Engineer: The target is an antibiotic biosynthesis monooxygenase from Hyphomonadaceae, possibly one domain of it, and the binder is a nanobody. Both chains are numbered sequentially.
Target sequence: MLHVYAKITPKPEHYEHAKSAVEAIVPATVKETGCARFEFFTDPNSTTLHLVETWTDQTALDAHYAQPYTKKVFAAYQDWLAKPPEVQTMTRLA
Starting nanobody, the first template: QVQLQESGGGLVQPGGSLRLSCAASGSISSSNSMGWYRQAPGKQRELVAAILVGGFTWYADSVKGRFTISRDNAKNTVYLQMNSLKPEDTAVYYCTAWNFLTGEEYWGQGTQVTVSS

The predicted pose of the binder on its target:
Amino acid sequence: MLHVYAKITPKPEHYEHAKSAVEAIVPATVKETGCARFEFFTDPNSTTLHLVETWTDQTALDAHYAQPYTKKVFAAYQDWLAKPPEVQTMTRLA
Amino acid sequence: QVQLQESGGGLVQPGGSLRLSCAASGSISSSNSMGWYRQAPGKQRELVAAILVGGFTWYADSVKGRFTISRDNAKNTVYLQMNSLKPEDTAVYYCTAWNFLTGEEYWGQGTQVTVSS
Repeated sequence: MLHVYAKITPKPEHYEHAKSAVEAIVPATVKETGCARFEFFTDPNSTTLHLVETWTDQTALDAHYAQPYTKKVFAAYQDWLAKPPEVQTMTRLA
Repeated sequence: QVQLQESGGGLVQPGGSLRLSCAASGSISSSNSMGWYRQAPGKQRELVAAILVGGFTWYADSVKGRFTISRDNAKNTVYLQMNSLKPEDTAVYYCTAWNFLTGEEYWGQGTQVTVSS
């Protein structure tokens, strides 16, 4: 299992754009082969966005990144984010 | 110990191209994000390009369409292809690697890029 955490820091004027773009892809993403977890969160102040993901392997994650709808989100994020998305793989401890 | 070694800097004419390379050693792995910062004299360091764990790339507005970052995980090396260079791209370019959850951050020694006629 491959576990991924992503932190997304939109420019304040683009928070709703960044949020809506990922919300729109969640239904399709959770149906992708190898998607075990794809959960989308905001912080209490609605300033940052967060993804917690689990994929069966790297091939499944690569397929997700290759989806047209995922590429569209990344393309829009070039203009909407204050900084690059912060993406990290994690090892489950419990 | 983690070490980052840059290469490929130099003097180039406006409109020219350079390719920077950064070889990583030690405990840096494909699970780290990597990127390039630059610092011109009298200016703050700025992030130029980044490549993340999932292969997602990010570019500063000043270099979009001209610079391309890529990563060869087999060689543990990241590249910055710089095309259509302008005098304003003159800076010391630093390779960096980081883990945002742990706060770990590694820097190379820098390589000088000078764009001048």
Where does the nanobody sit?

Analyst: On a patch made of target helix residues Tyr65, Phe74, Tyr77, Gln78 and Asp79, the loop from Leu81 to Pro85 with nearby Lys11, and strand residues Val87 to Thr89. In the template, binder CDR2 covers the helix and loop: Phe56 packs on Phe74, Trp58 on Lys83 and Pro84, and Leu52 on Pro85. Binder CDR3 covers the strand, with Phe100 and Leu101 packed there and Asn99 hydrogen-bonded to Gln88. Framework Lys64 pairs with Asp79. Structures and binding changes alike are computed by a model; none of this is measured in a laboratory.

Engineer: Take L52M with W58L, both in CDR2. What happens when these two loop-facing side chains change together?

Analyst: The pair is predicted to weaken binding by a large margin, so the template stays. Leu52 and Trp58 pack on Pro85 and on Lys83 and Pro84, but the variant has no reliable placement on the target. Its new contacts can't be read, and the loss can't be divided between the replacements.

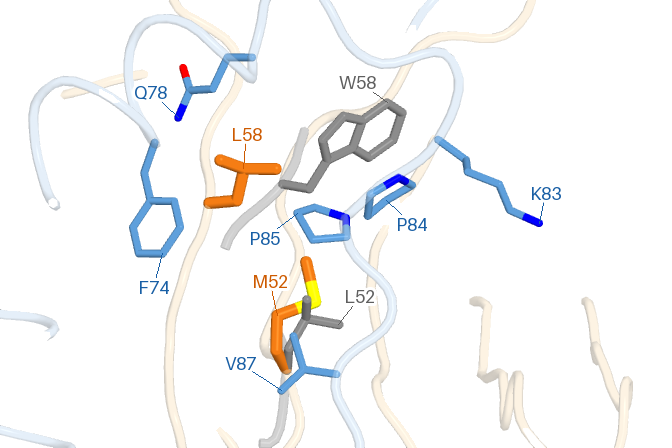
Close-up of W58L and L52M, with the old side chains gray, the new ones orange and target residues, including Lys83, Pro84 and Pro85, blue. The close-ups each come from a single predicted structure, whose polar contacts are dashed; the discussion ignores those that don't recur across predictions.

Engineer: Next, W58S in CDR2 with F100K in CDR3?

Analyst: Strongly disfavored by the calculation; the template is unchanged. Trp58 covers Lys83 and Pro84, while Phe100 reaches Tyr5, Lys7, Glu86, Val87 and Gln88. Small Ser58 probably gives up much of the tryptophan's packing surface, but the variant's pose is too uncertain to show what either new residue does.

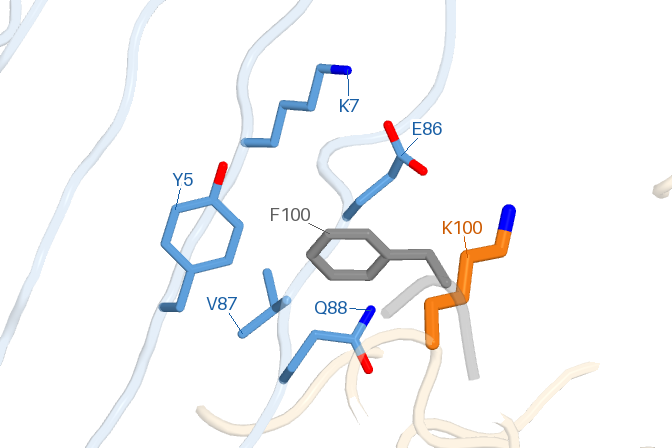
Close-up of F100K, with target residues Tyr5, Lys7, Glu86, Val87 and Gln88.

Engineer: And F100K with A50W instead, where Ala50 is the small CDR2 residue against Pro84?

Analyst: A large predicted loss, and no change of template. Tryptophan is far bulkier than alanine and may crowd the spot beside Pro84. That is only an inference, since the model settles on no dependable arrangement and F100K is present too.

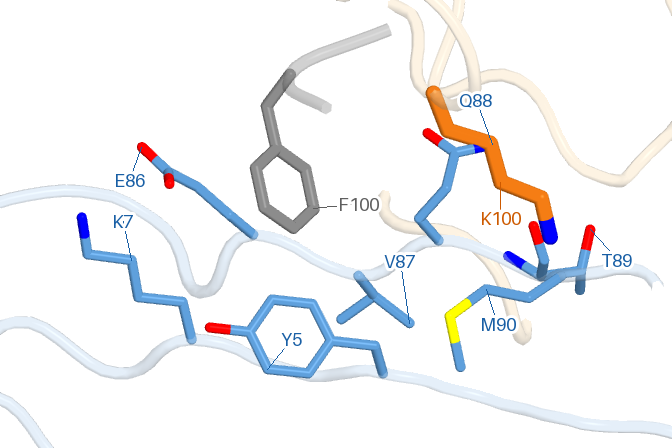
Close-up of F100K, the variant laid onto the earlier design's pose, with target residues including Tyr5, Lys7, Glu86, Val87 and Gln88.

Engineer: What about F56D in CDR2 with N99I in CDR3?

Analyst: This variant is predicted to bind much more weakly, and the template remains. Phe56 packs on Phe74, and Asn99 hydrogen-bonds to Gln88. An acidic side chain is a poor substitute for an aromatic one against Phe74, and isoleucine's side chain cannot hydrogen-bond, so both replacements could contribute. The predicted pose is too unsure to confirm it.

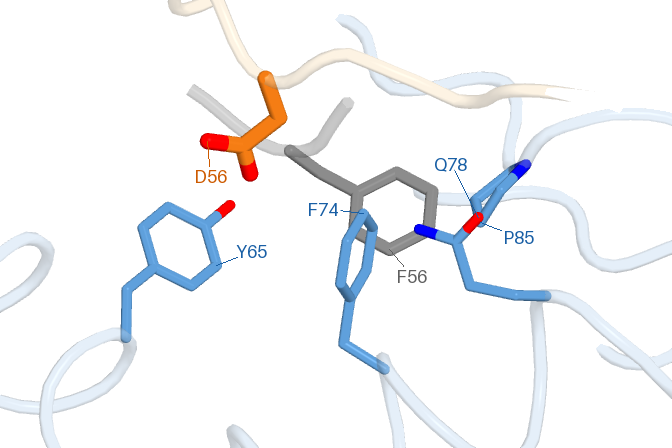
Close-up of F56D, with target residues Tyr65, Phe74, Gln78 and Pro85.

Engineer: Consider L52E with F100H: one acidic replacement near Pro85, one histidine at the strand.

Analyst: Binding is again predicted to weaken greatly, leaving the template in place. Leu52 and Phe100 both make packing contacts that the variant can't be shown to keep, because its position on the target is unresolved. The contacts offer no explanation beyond that.

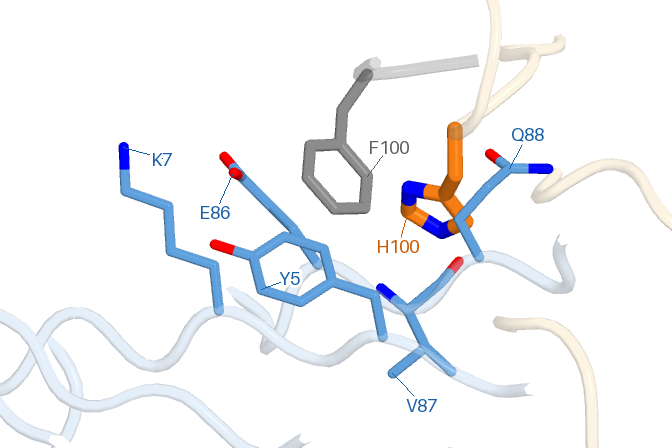
Close-up of F100H, the variant laid onto the earlier design's pose, with target residues Tyr5, Lys7, Glu86, Val87 and Gln88.

Engineer: F56M with F100G?

Analyst: A predicted loss, though not among the large ones; the template holds. Met56 still packs on Phe74, and Trp58 adds packing on Gln78. Gly100 keeps only a backbone hydrogen bond to Gln88. With no side chain, it cannot replace phenylalanine's packing across the strand, which probably matters here, although F56M may contribute.

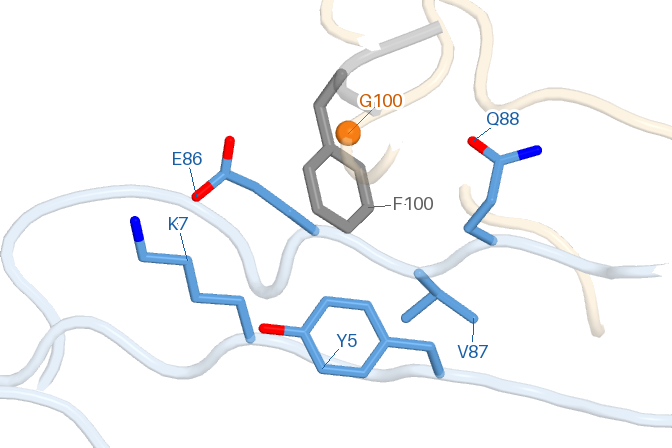
Close-up of F100G, with target residues Tyr5, Lys7, Glu86, Val87 and Gln88.

Engineer: Now G54R with Y59E, both in CDR2. Gly54 lies near Tyr65, and Tyr59 makes a backbone hydrogen bond to Gln78.

Analyst: The calculation disfavors it, so neither is carried forward. Arg54 packs on Tyr65 and forms a salt bridge with Asp62, and Phe56 gains packing on Tyr77. Glu59, however, has no lasting contact with the target. Losing the Gln78 bond may outweigh the new salt bridge, but the two effects aren't separated.

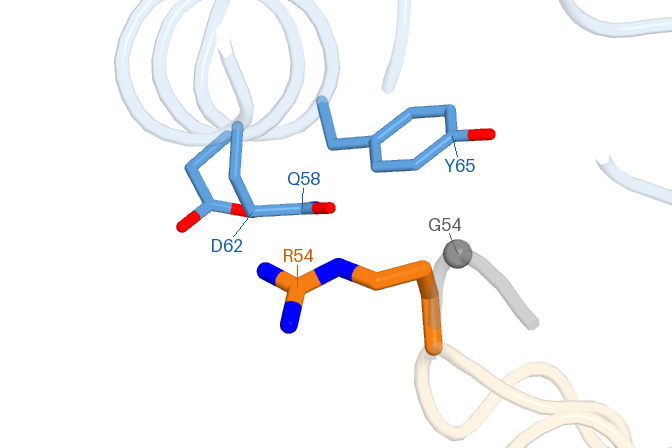
Close-up of G54R, with target residues Gln58, Asp62 and Tyr65.

Engineer: L101Q alone, in CDR3?

Analyst: It is predicted to weaken binding, and the template stands. Leu101 packs on Tyr5, Gln88 and Met90. Gln101 instead packs on Leu2 and Thr89, with a backbone hydrogen bond to Thr89, while Asn99 loses its bond to Gln88 and Phe100 its packing on Tyr5. In this template, a polar side chain likely replaces leucine's nonpolar packing poorly.

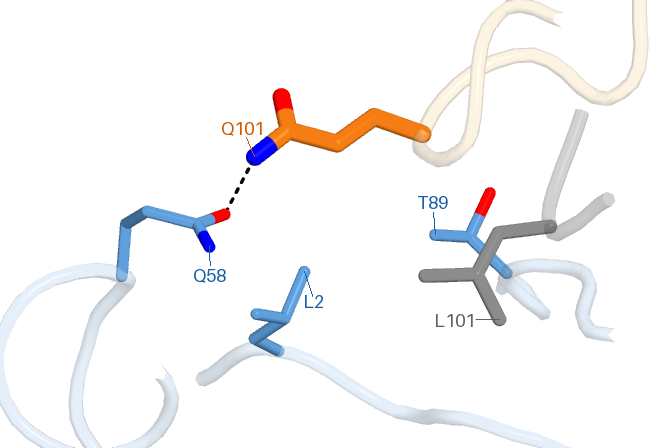
Close-up of L101Q, the old binder laid onto the new pose, with target residues Leu2, Gln58 and Thr89.

Engineer: And L52E by itself?

Analyst: Also a predicted loss; Leu52 stays. Glu52 still packs on Pro85, and Phe56 even gains Tyr77. The contact list doesn't show a clear cause, though a charge gains little from a nonpolar proline.

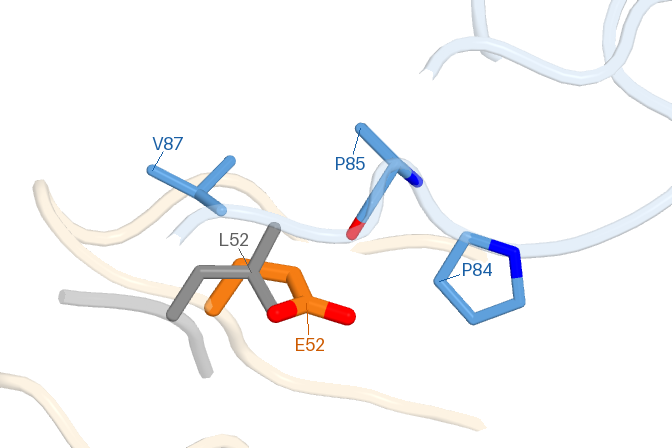
Close-up of L52E, with target residues Pro84, Pro85 and Val87.

Engineer: W58F with F100W exchanges one aromatic for another at both positions. Does the patch accept that?

Analyst: Not according to the prediction, which has the variant binding more weakly; the template is kept. Neither new side chain is placed reliably, so the contacts don't say which exchange does the harm. Aromatic character alone evidently doesn't guarantee a fit.

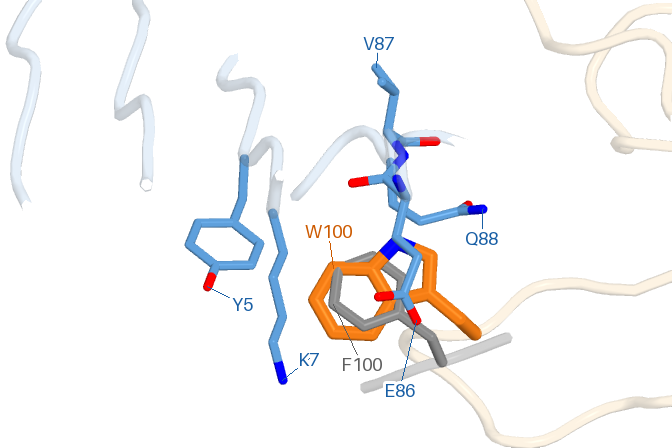
Close-up of F100W, with target residues Tyr5, Lys7, Glu86, Val87 and Gln88.

Engineer: Then four together: G54A in CDR2, and W98R, F100Y and L101Q in CDR3. Trp98 has no steady target contact beforehand.

Analyst: This variant is predicted to bind more tightly, and all four replacements enter the template. Ala54 packs on Tyr65. Arg98 hydrogen-bonds to Gln88 and to the backbone of Val87. Tyr100 packs on Val87 and pairs backbone to backbone with Thr89, while Gln101 makes a backbone hydrogen bond to Gln88. Leu52's packing on Pro85 and Asn99's bond to Gln88 disappear. The added polar contacts along the strand plausibly help, but no single replacement earns the credit.

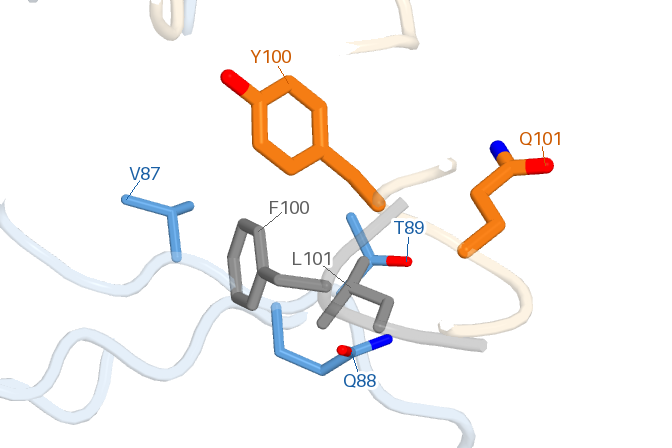
Close-up of F100Y and L101Q, the old binder laid onto the new pose, with target residues Val87, Gln88 and Thr89.

Engineer: On that new template, G55D in CDR2. Gly55 touches nothing on the target.

Analyst: Binding is predicted to strengthen, and Asp55 is carried forward. It touches nothing either. The changes lie elsewhere: Ala50 packs on Pro84, and Trp58 packs on Ala82 and hydrogen-bonds to the backbone of Leu81, while Val53 loses Val87 and Phe56 loses Tyr65. The gain belongs to G55D, but its contacts don't reveal how it arises.

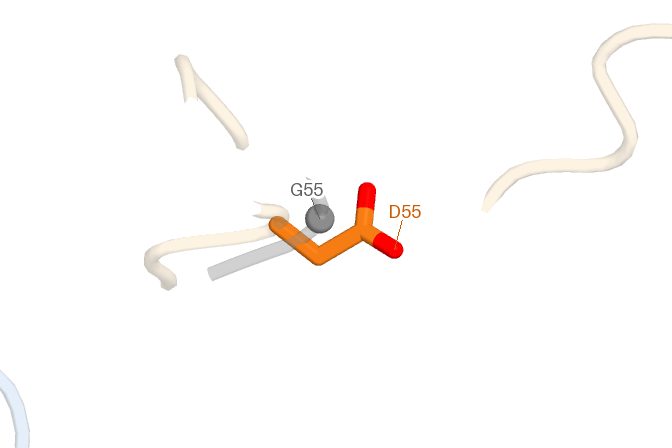
Close-up of G55D, with no target residue near enough to be drawn.

Engineer: What if A54G, R98W and Y100F reverse three earlier replacements, with L52V added?

Analyst: A large predicted loss; the template keeps its residues. Val52 makes only slight contact with Pro84 and Pro85, and Gly54 loses alanine's packing on Tyr65. Trp98 has no steady contact, and neither does Arg98 in this template. Phe100 packs on Glu86 and loses both the Val87 packing and the backbone pairing with Thr89. Smaller side chains at 52 and 54 probably cost some packing, but four replacements share the result.

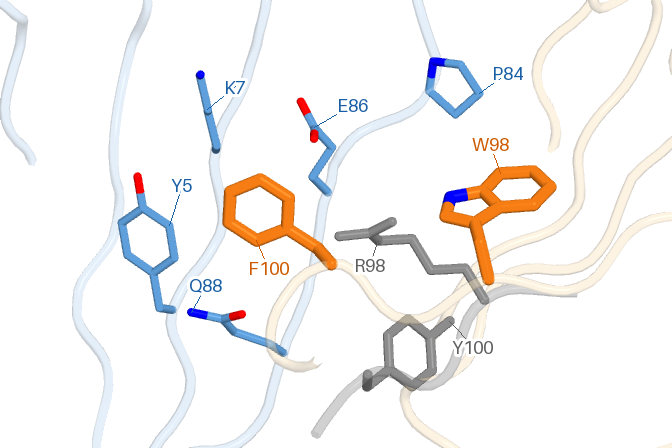
Close-up of Y100F and R98W, the old binder laid onto the new pose, with target residues Tyr5, Lys7, Pro84, Glu86 and Gln88.

Engineer: F56N and T57V in CDR2, with Y100I and Q101K in CDR3?

Analyst: Strongly disfavored, with no change to the template. Phe56 packs on Phe74, Tyr77, Gln78 and Pro85, whereas Asn56 keeps only Phe74. Val57 loses the side-chain hydrogen bond to Gln78 but makes a backbone one. Ile100 holds the Thr89 pairing, and Lys101 has only faint contacts. Arg98 gains bonds to Val87 and Gln88, yet Trp58 loses Leu81 and Ala50 loses Pro84. Small, polar Asn56 likely costs packing, though the blame can't be assigned to it alone.

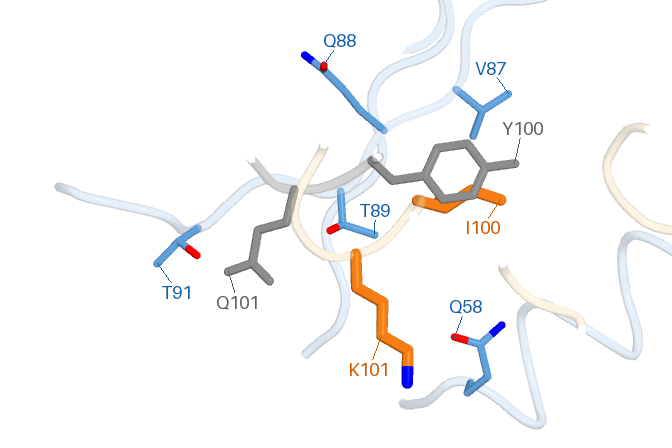
Close-up of Y100I and Q101K, with target residues Gln58, Val87, Gln88, Thr89 and Thr91.

Engineer: L52E returns, this time with Y100R. Does the pairing matter?

Analyst: The pair is favored by the calculation, and both replacements join the template. Glu52 only brushes Pro84, Pro85 and Val87, less than Leu52 did. Arg100 keeps tyrosine's packing on Val87 and backbone pairing with Thr89. Val53 gains Val87, Phe56 gains Leu81, and Arg98 bonds to the backbone of Val87. These gains elsewhere may offset the weaker contact at 52, but the two replacements remain unseparated.

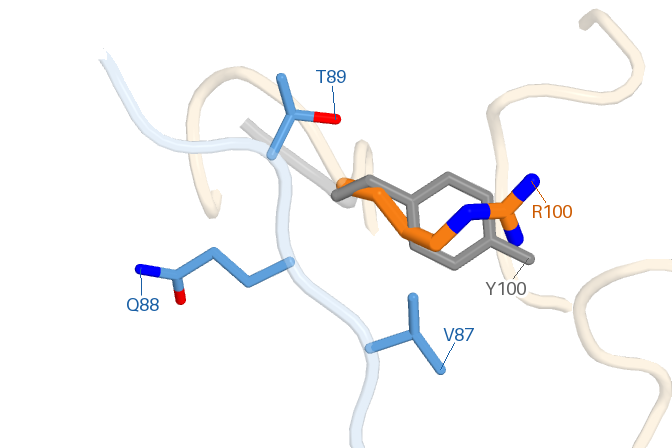
Close-up of Y100R, with target residues Val87, Gln88 and Thr89.

Engineer: F56Y with R100H?

Analyst: A predicted loss, so Phe56 and Arg100 remain. Tyr56 hydrogen-bonds to the backbone of Tyr77 but loses packing on Leu81. His100 keeps the listed contacts with Val87 and Thr89. The contacts show a trade rather than a clear cause, and either replacement could be responsible.

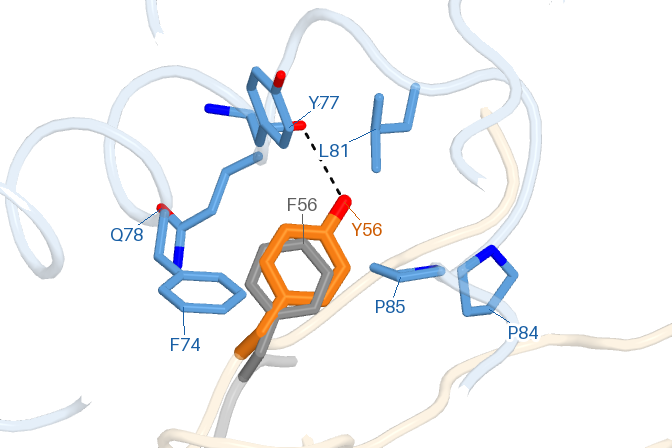
Close-up of F56Y, with target residues including Phe74, Tyr77, Gln78, Leu81 and Pro85.

Engineer: And W58L alone, now that Trp58 also reaches Leu81 and Ala82?

Analyst: It is predicted to bind more weakly, and Trp58 stays. Leu58 still packs on Lys83 and Pro84 and adds Gln78, but loses Ala82 and the hydrogen bond to the backbone of Leu81. Leucine's side chain cannot form that bond, a likely part of the loss. Gln101 also loses its packing on Thr89.

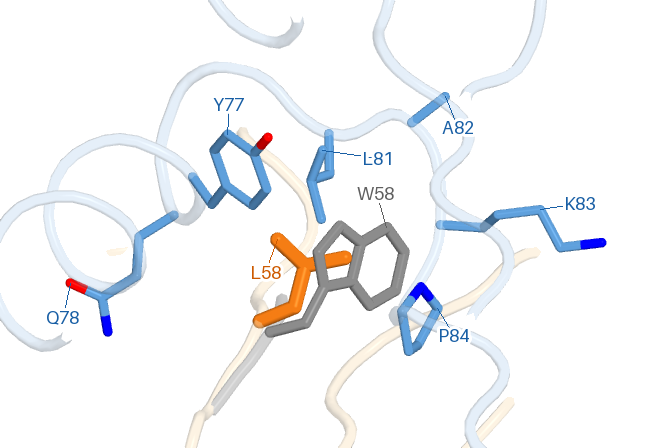
Close-up of W58L, with target residues including Gln78, Leu81, Ala82, Lys83 and Pro84.

Engineer: Which design stands as the best overall?

Analyst: The template carrying L52E, G54A, G55D, W98R, F100R and L101Q. It is predicted to bind far more tightly than the starting design, with a confidently modelled interface.
Best design: QVQLQESGGGLVQPGGSLRLSCAASGSISSSNSMGWYRQAPGKQRELVAAIEVADFTWYADSVKGRFTISRDNAKNTVYLQMNSLKPEDTAVYYCTARNRQTGEEYWGQGTQVTVSS

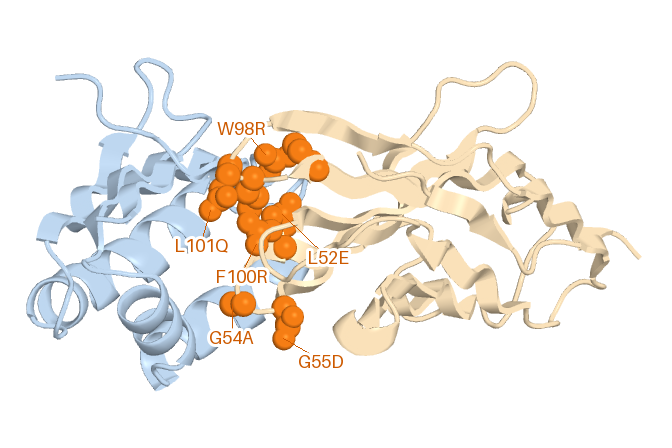
The whole final complex, with the target pale blue, the binder pale orange and side chains that differ from the start shown as orange spheres.

Engineer: What does this target want from a binder?

Analyst: The predictions favor a broad aromatic anchor in CDR2. Phe56 spans Phe74, Tyr77, Gln78, Leu81 and Pro85; every replacement there loses, though always alongside another. Trp58 has firmer support, because W58L loses on its own: keep a large aromatic side chain that can also hydrogen-bond to the loop. Small residues suit 50 and 54, where Ala50 meets Pro84 and Ala54 meets Tyr65 and Phe74, but neither is tested alone. Keep Lys64 for Asp79 and Asp61 for Lys11, two opposite-charge pairs that no variant tests.

At the strand, position 100 should pack on Val87 while its backbone pairs with Thr89. Arginine does this in the best design, yet those contacts alone don't ensure a gain, as the variant with His100 shows. Arg98 and Gln101 belong to a favored combination, not to proven single gains; L101Q alone loses in the starting design. L52E likewise loses alone but gains alongside Y100R, so context matters. Asp55 helps by itself, for reasons the contacts don't show. Avoid trimming Trp58, putting small or acidic residues at 56, or assuming that a new hydrogen bond or salt bridge repays lost packing.